A binder for this site on a NUDIX domain-containing protein from Clostridium had to fit a chemically mixed surface, where basic and acidic side chains lie among small hydrophobic patches. All structures and binding effects described here, however plausible, were computed rather than measured.

Target sequence: MAKRRSKEVRVLSKLRARAIIPYEECILLIHRIREEQGAKLDYYVFPGGGVEDGENEEQCVIREVYEELGIDIKVCREIYRLRNNGEVEIFFLAEYIGGEIGTGNGAEFLCKDNGVYIPTIVPINKLKDIPLIDVVRDTLVSDLYRYKRFDCIKKREL

Starting binder, a two-helix minibinder of 65 residues: SRRARIIRRLYKKADPMHGSKQFFSQRFRKAAEAGDVVEAERIAATARRVMAGQQREYERLEARL

A model of the two together, with the target as the first chain:
């Protein structure tokens, strides 16, 4: 039997880029509030999204952070890469270099079908208390404990 | 194009499905760690209903490709 080269591979083999943006003793996240199937969902994501035609992963995360947080970032380096069911998600360490946090105006803020996107500054010692992708969150907390500083974290495949 | 627009919408449908997993997983774990079996079962039942509905909507949109 040939490999699974069906529509699933084409649709689900997508690349996403996310930013880990330190801010004082915190990081910058997006708090999502949505209603789905009669239930209220309340979770956090690292700012970012799907890589679109005509851009690379670094350009994607810069664009998404500007849209979602209204800030400029310098992409420092990839520190995590997550592979899951044909999707690849790259996490860049990034430096906040300009703009006013919370002034994003991307399409996500203008479309009510997407729910609410709330820029949020979260203390690192509170990350375990919120619904955030746990493999990345837990690895980040462990790496900060081990290496002490963001710029000392060693690249990992998760 | 029409196909590219549908694919972009599938991306937007997939994002909240990932968020649902994180939300319900954390709430379930919290209830289980507290020994609240009734609450844990209620969370699991809600998660099944929500995620099944999300999956149906995703599949309905995907069928338009």
């Amino acid at each position: 039997m040939a490999k699974r080269r069906s529509k699933e591979v084409r649709v689900l083999s997508k690349l996403r880029a996310r930013a880990i943006i330190p801010y004082e003793e915190c990081i910058l996240l997006i708090h999502r509030i949505r209603e789905e199937q009669g239930a209220k969902l309340d979770y956090y994501v690292f700012p970012g999204g799907g890589v679109e035609d005509g851009e690379n992963e670094e350009q994607c995360v810069i664009r998404e952070v500007y849209e979602e947080l209204g800030i400029d970032i310098k992409v420092c380096r990839e520190i995590y890469r997550l592979r899951n069911n044909g999707e690849v998600e790259i996490f860049f360490l990034a430096e906040y270099i300009g703009g006013e946090i919370g002034t994003g105006n991307g399409a996500e803020f203008l479309c009510k079908d997407n729910g609410v996107y709330i820029p949020t500054i979260v203390p690192i010692n509170k990350l375990k208390d919120i619904p955030l992708i746990d493999v990345v969150r837990d690895t980040l907390v462990s790496d900060l404990y081990r290496y002490k500083r963001f710029d000392c974290i060693k690249k990992r495949e998760l | 194009s029409r196909r590219a627009r549908i694919i972009r919408r599938l991306y937007k449908k997939a994002d909240p499905m990932h968020g649902s997993k994180q939300f319900f997983s954390q709430r379930f774990r919290k209830a289980a760690e507290a020994g609240d079996v009734v609450e844990a079962e209620r969370i699991a039942a809600t998660a099944r209903r929500v995620m099944a509905g999300q999956q149906r909507e995703y599949e309905r949109l995907e069928a338009r490709l």

Each round mutated the parent sequence, the best design up to that point, and was compared with it.

## Round 1

Y11H with F24G was predicted to bind far more weakly, leaving no reliable binding mode. In the binder's first helix, Y11 had rested against target K14, R16 and G50, and F24 against target L41. Both mutations reduced nonpolar surface, but their effects could not be separated.

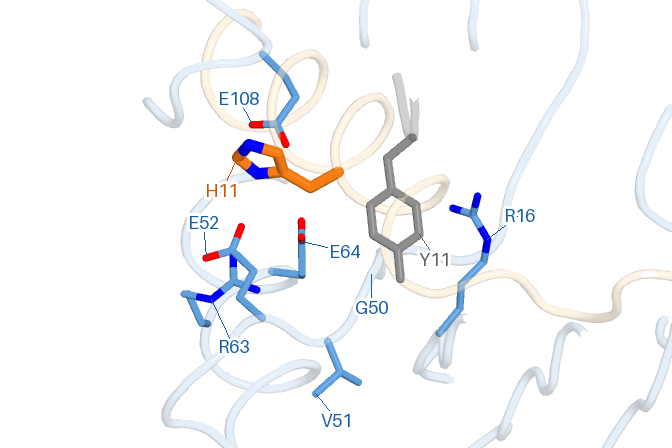
Y11H overlaid on the parent pose near target R16, G50 and E52, with the old side chain gray, the new one orange and target residues blue. The close-ups each come from a single predicted structure, whose polar contacts are dashed; the text counts only contacts that most of the models share.

## Round 2

F23H with Q54M sent computed binding sharply down, and the binder could not be placed with confidence. Its F23 had lain against target L41 and D42, while Q54, in the second helix, had hydrogen-bonded to target E36.

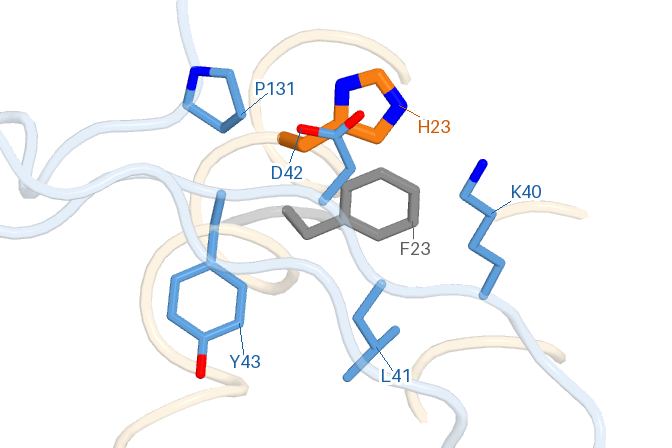
F23H overlaid on the parent pose near target L41, D42 and Y43.

## Round 3

Q54M alone left computed binding essentially unchanged and was not kept. Methionine traded the hydrogen bond to target E36 for packing against that residue. This tolerance implicated F23H in round 2, perhaps because the more polar histidine covered target L41 poorly.

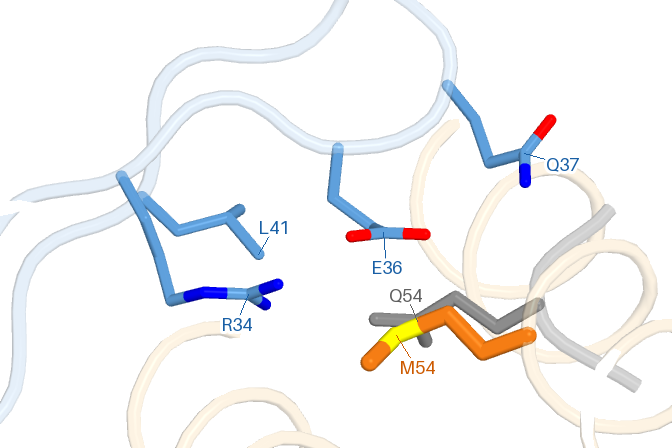
Q54M beside target E36 and Q37.

## Round 4

S20G was computed to be highly unfavorable, with an uncertain pose. Binder S20 had only grazed target L41, so contacts did not explain the loss. Glycine may have destabilized the first helix.

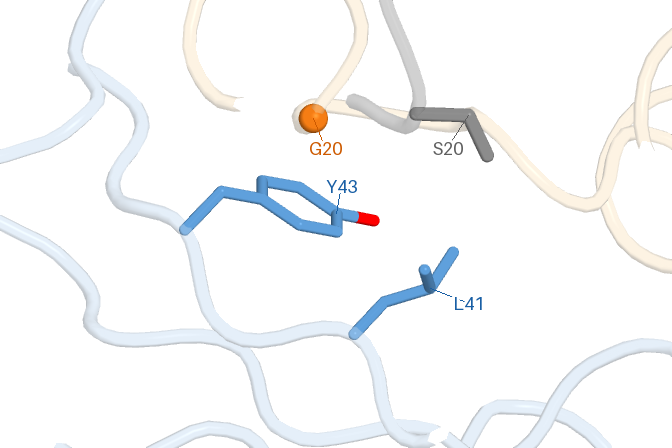
S20G overlaid on the parent pose near target L41 and Y43.

## Round 5

F28H was predicted to bind much more tightly and became the parent sequence. Neither side chain at this first-helix position held a steady target contact, but the pose shifted. Binder Y11 gained packing against target E52 and a hydrogen bond to the D53 backbone, while binder K12 approached the like-charged target R63. Binder Q22 lost contact with target L132 and D134, and Q26 its packing against target I130. The benefit was presumably indirect.

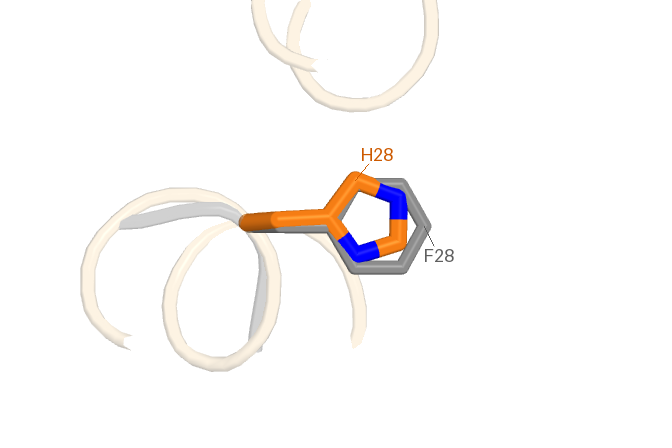
F28H, with the old binder overlaid on the new pose and no target residue close enough to draw.

## Round 6

With R3F and T46V, computed binding fell steeply and no dependable pose emerged. Binder R3 had been near target R4, a like charge, and T46 had just brushed target A39. These marginal contacts did not account for the result.

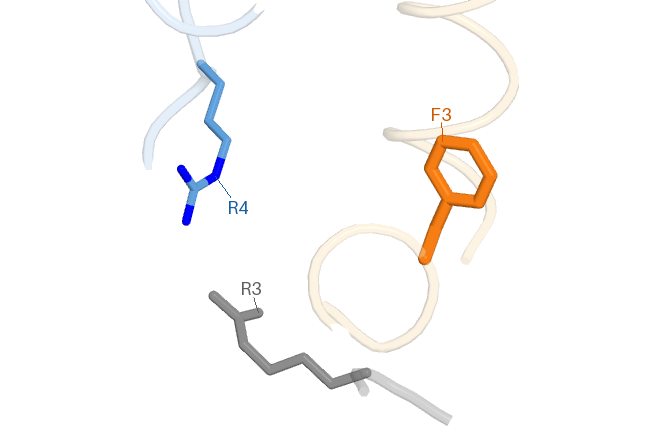
R3F overlaid on the parent pose near target R4.

## Round 7

R8E was predicted to bind much more weakly. Binder R8 had formed a salt bridge with target E52, despite lying near target R63, whereas glutamate made no lasting contact. Bridges from binder K12 to target E64 and binder D15 to target R18 also disappeared. The charge reversal probably clashed with this largely acidic patch.

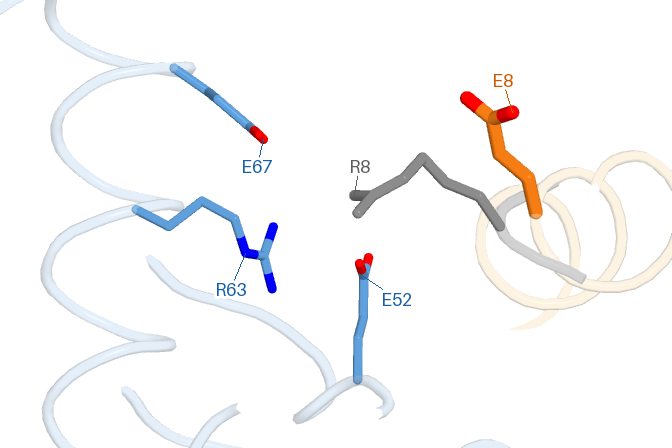
R8E near target E52, R63 and E67.

## Round 8

H18G with Q55T was computed to be strongly unfavorable, and the binder's placement became unreliable. Binder H18 had leaned on target R16, while Q55 had scarcely reached target R10. Replacing the ring with a flexible glycine was a plausible cause, but was not tested alone.

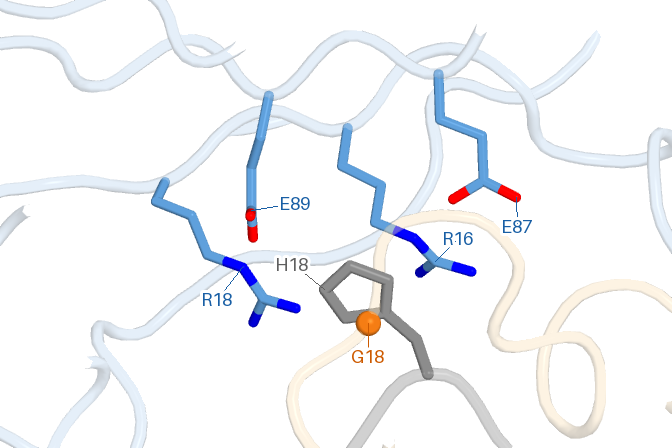
H18G overlaid on the parent pose near target R16, E87 and E89.

## Round 9

Q26I drove computed binding far down, without a trustworthy pose. Binder Q26 had hydrogen-bonded to the backbone of target L132 and D134 and packed against D134. Isoleucine's side chain cannot make those bonds, which likely mattered beside exposed backbone.

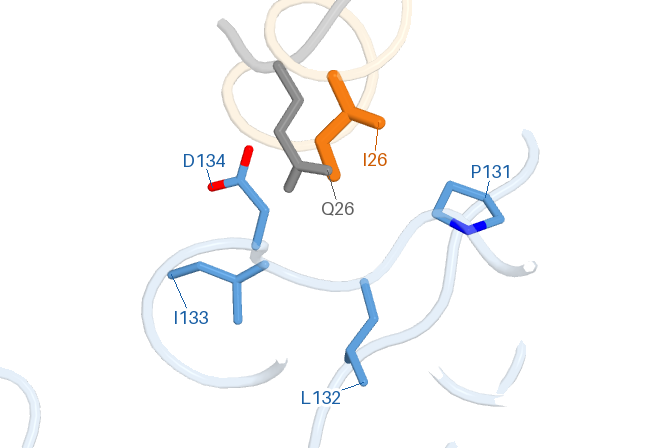
Q26I beside target L132, I133 and D134.

## Round 10

K12R with Q54M was predicted to bind more tightly, and both mutations were carried forward. Binder K12 had bridged to target E64 and E67 and touched F109, close to the like-charged R63. Arginine kept only the E67 bridge, possibly easing repulsion. Binder M54 packed against target E36, as Q54 had in this parent, and binder F23 lost contact with target D42. Round 3 hinted that K12R mattered more, but it had used a different parent.

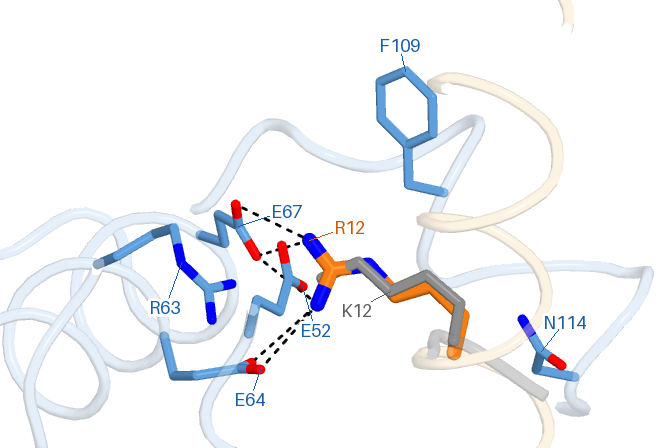
K12R near target R63, E64, E67 and F109.

## Round 11

Y11W was computed to be very unfavorable. Binder Y11 had packed against target L12, S13 and E52 and hydrogen-bonded to the D53 backbone. Tryptophan lost that bond and lay against target S13, R16 and G50. Binder F23 and Q26 gained packing, but D15, H18 and Q26 lost contacts with target R32, E89 and the D134 backbone, respectively. The bulkier ring, lacking a hydroxyl, may have displaced the helix.

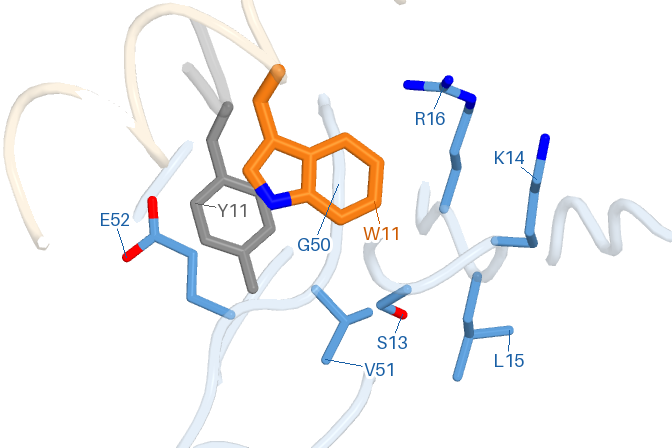
Y11W near target S13, R16, G50 and E52.

## Round 12

Computed binding went down with R49L. This second-helix arginine had hydrogen-bonded to the backbone of target Q37, which leucine could only rest against. Binder I7 gained contact with target V11, while Q26 lost its bond to the target L132 backbone. The Q37 loop appeared to prefer a hydrogen-bond donor.

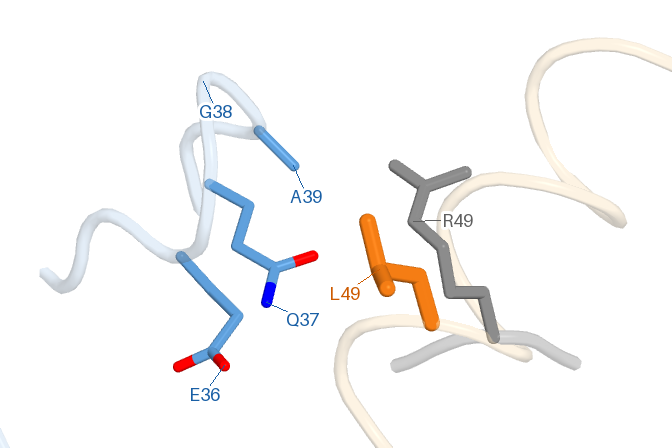
R49L beside target E36, Q37 and G38.

## Round 13

G19E was predicted to bind more tightly and entered the parent sequence. Glycine had hardly reached target R32 and Y43. Glutamate formed a salt bridge with R32, hydrogen-bonded to Y43 and packed against Y43 and V45, apparently filling a gap with a complementary charge. Binder D15 gave up its bridges to target R18 and R32 for contacts with G49 and G50, and the binder A14 backbone bonded to target R16.

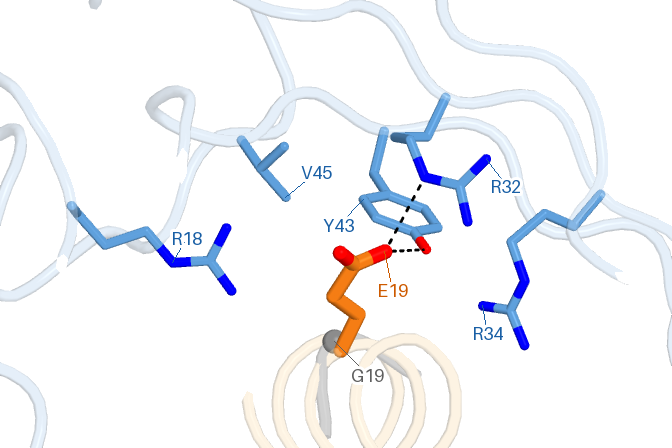
G19E among target R32, Y43 and V45.

## Round 14

E62R made no appreciable difference to computed binding and was not retained. Neither residue, late in the binder's second helix, engaged the target consistently, which probably explained the tolerance.

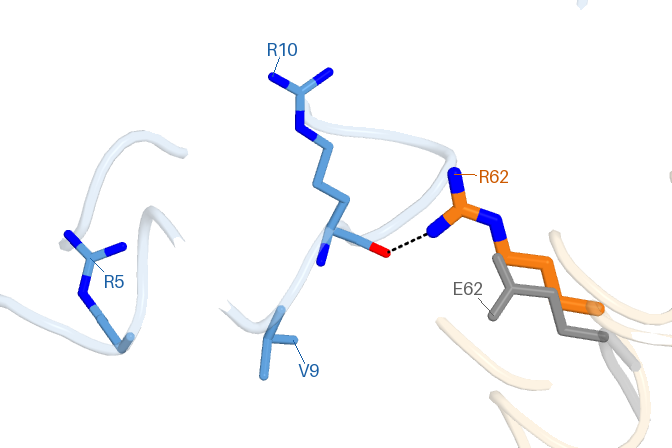
E62R near target R5, V9 and R10.

## Round 15

Y58S with L65V was predicted to bind far more weakly. Binder Y58 had lightly touched target L12, and serine lost that contact. Neither residue at the binder's terminal position 65 made a steady target contact. So small an interface change did not explain the drop.

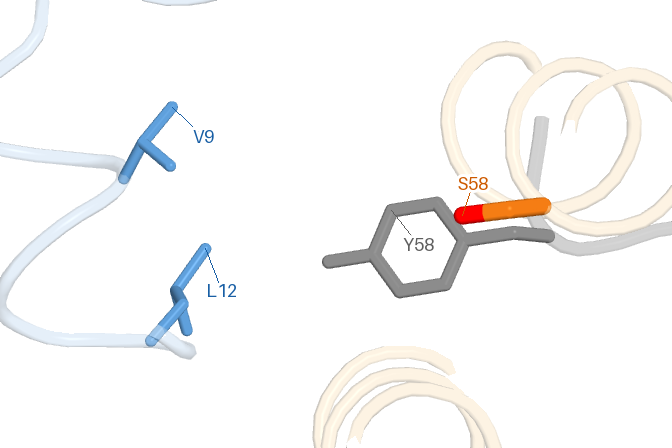
Y58S near target V9 and L12.

## Round 16

Y58H was computed to be unfavorable, although histidine packed against target L12 more than tyrosine had. Contacts again offered no explanation. Binder Y58 may have helped support the binder's own fold.

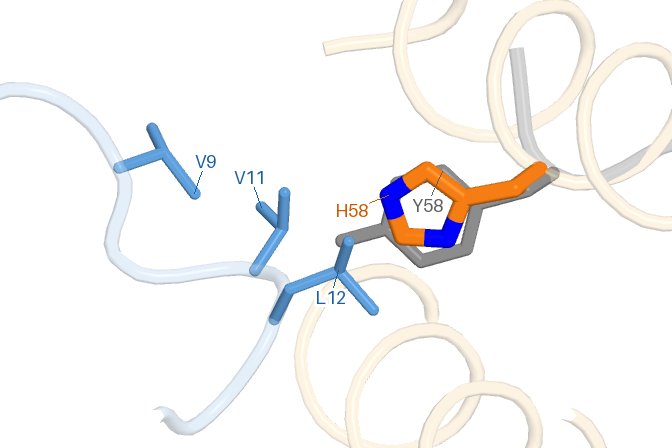
Y58H near target V9, V11 and L12.

## Final design

The best design, from round 13, carried K12R, G19E, F28H and Q54M. It had a confidently modelled interface and was predicted to bind far more tightly than the starting binder.

Final sequence: SRRARIIRRLYRKADPMHESKQFFSQRHRKAAEAGDVVEAERIAATARRVMAGMQREYERLEARL

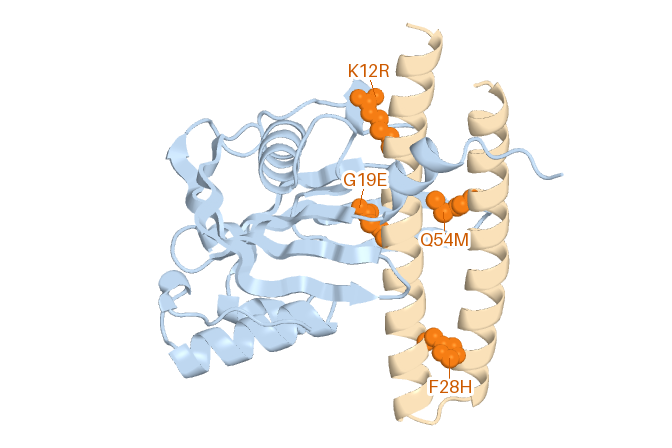
The final complex, with the target pale blue, the binder pale orange and the mutated side chains as orange spheres.

## Preferences of the site

The predictions favored an interface carried mainly by the binder's first helix. At binder positions 8 and 12, they favored arginine toward the acidic patch around target E52 and E67, although neither kept a salt bridge in the final model. They favored Y11 against target E52 and D53, E19 against target R32 and Y43, and Q26 bonded to the backbone of target L132 and D134. Binder H28 helped without steady contact. Tested only in paired mutations, binder F23 and F24 covered target L41, and H18 bonded to target R16, E87 and E89.

In the binder's second helix, the predictions favored a donor such as R49 for the target Q37 backbone and tyrosine at 58, while 54 and 62 tolerated the changes tried. They disfavored glutamate at binder position 8, tryptophan at 11, glycine at 20, and aliphatic replacements for the side chains at 26 and 49 that bonded to the target backbone.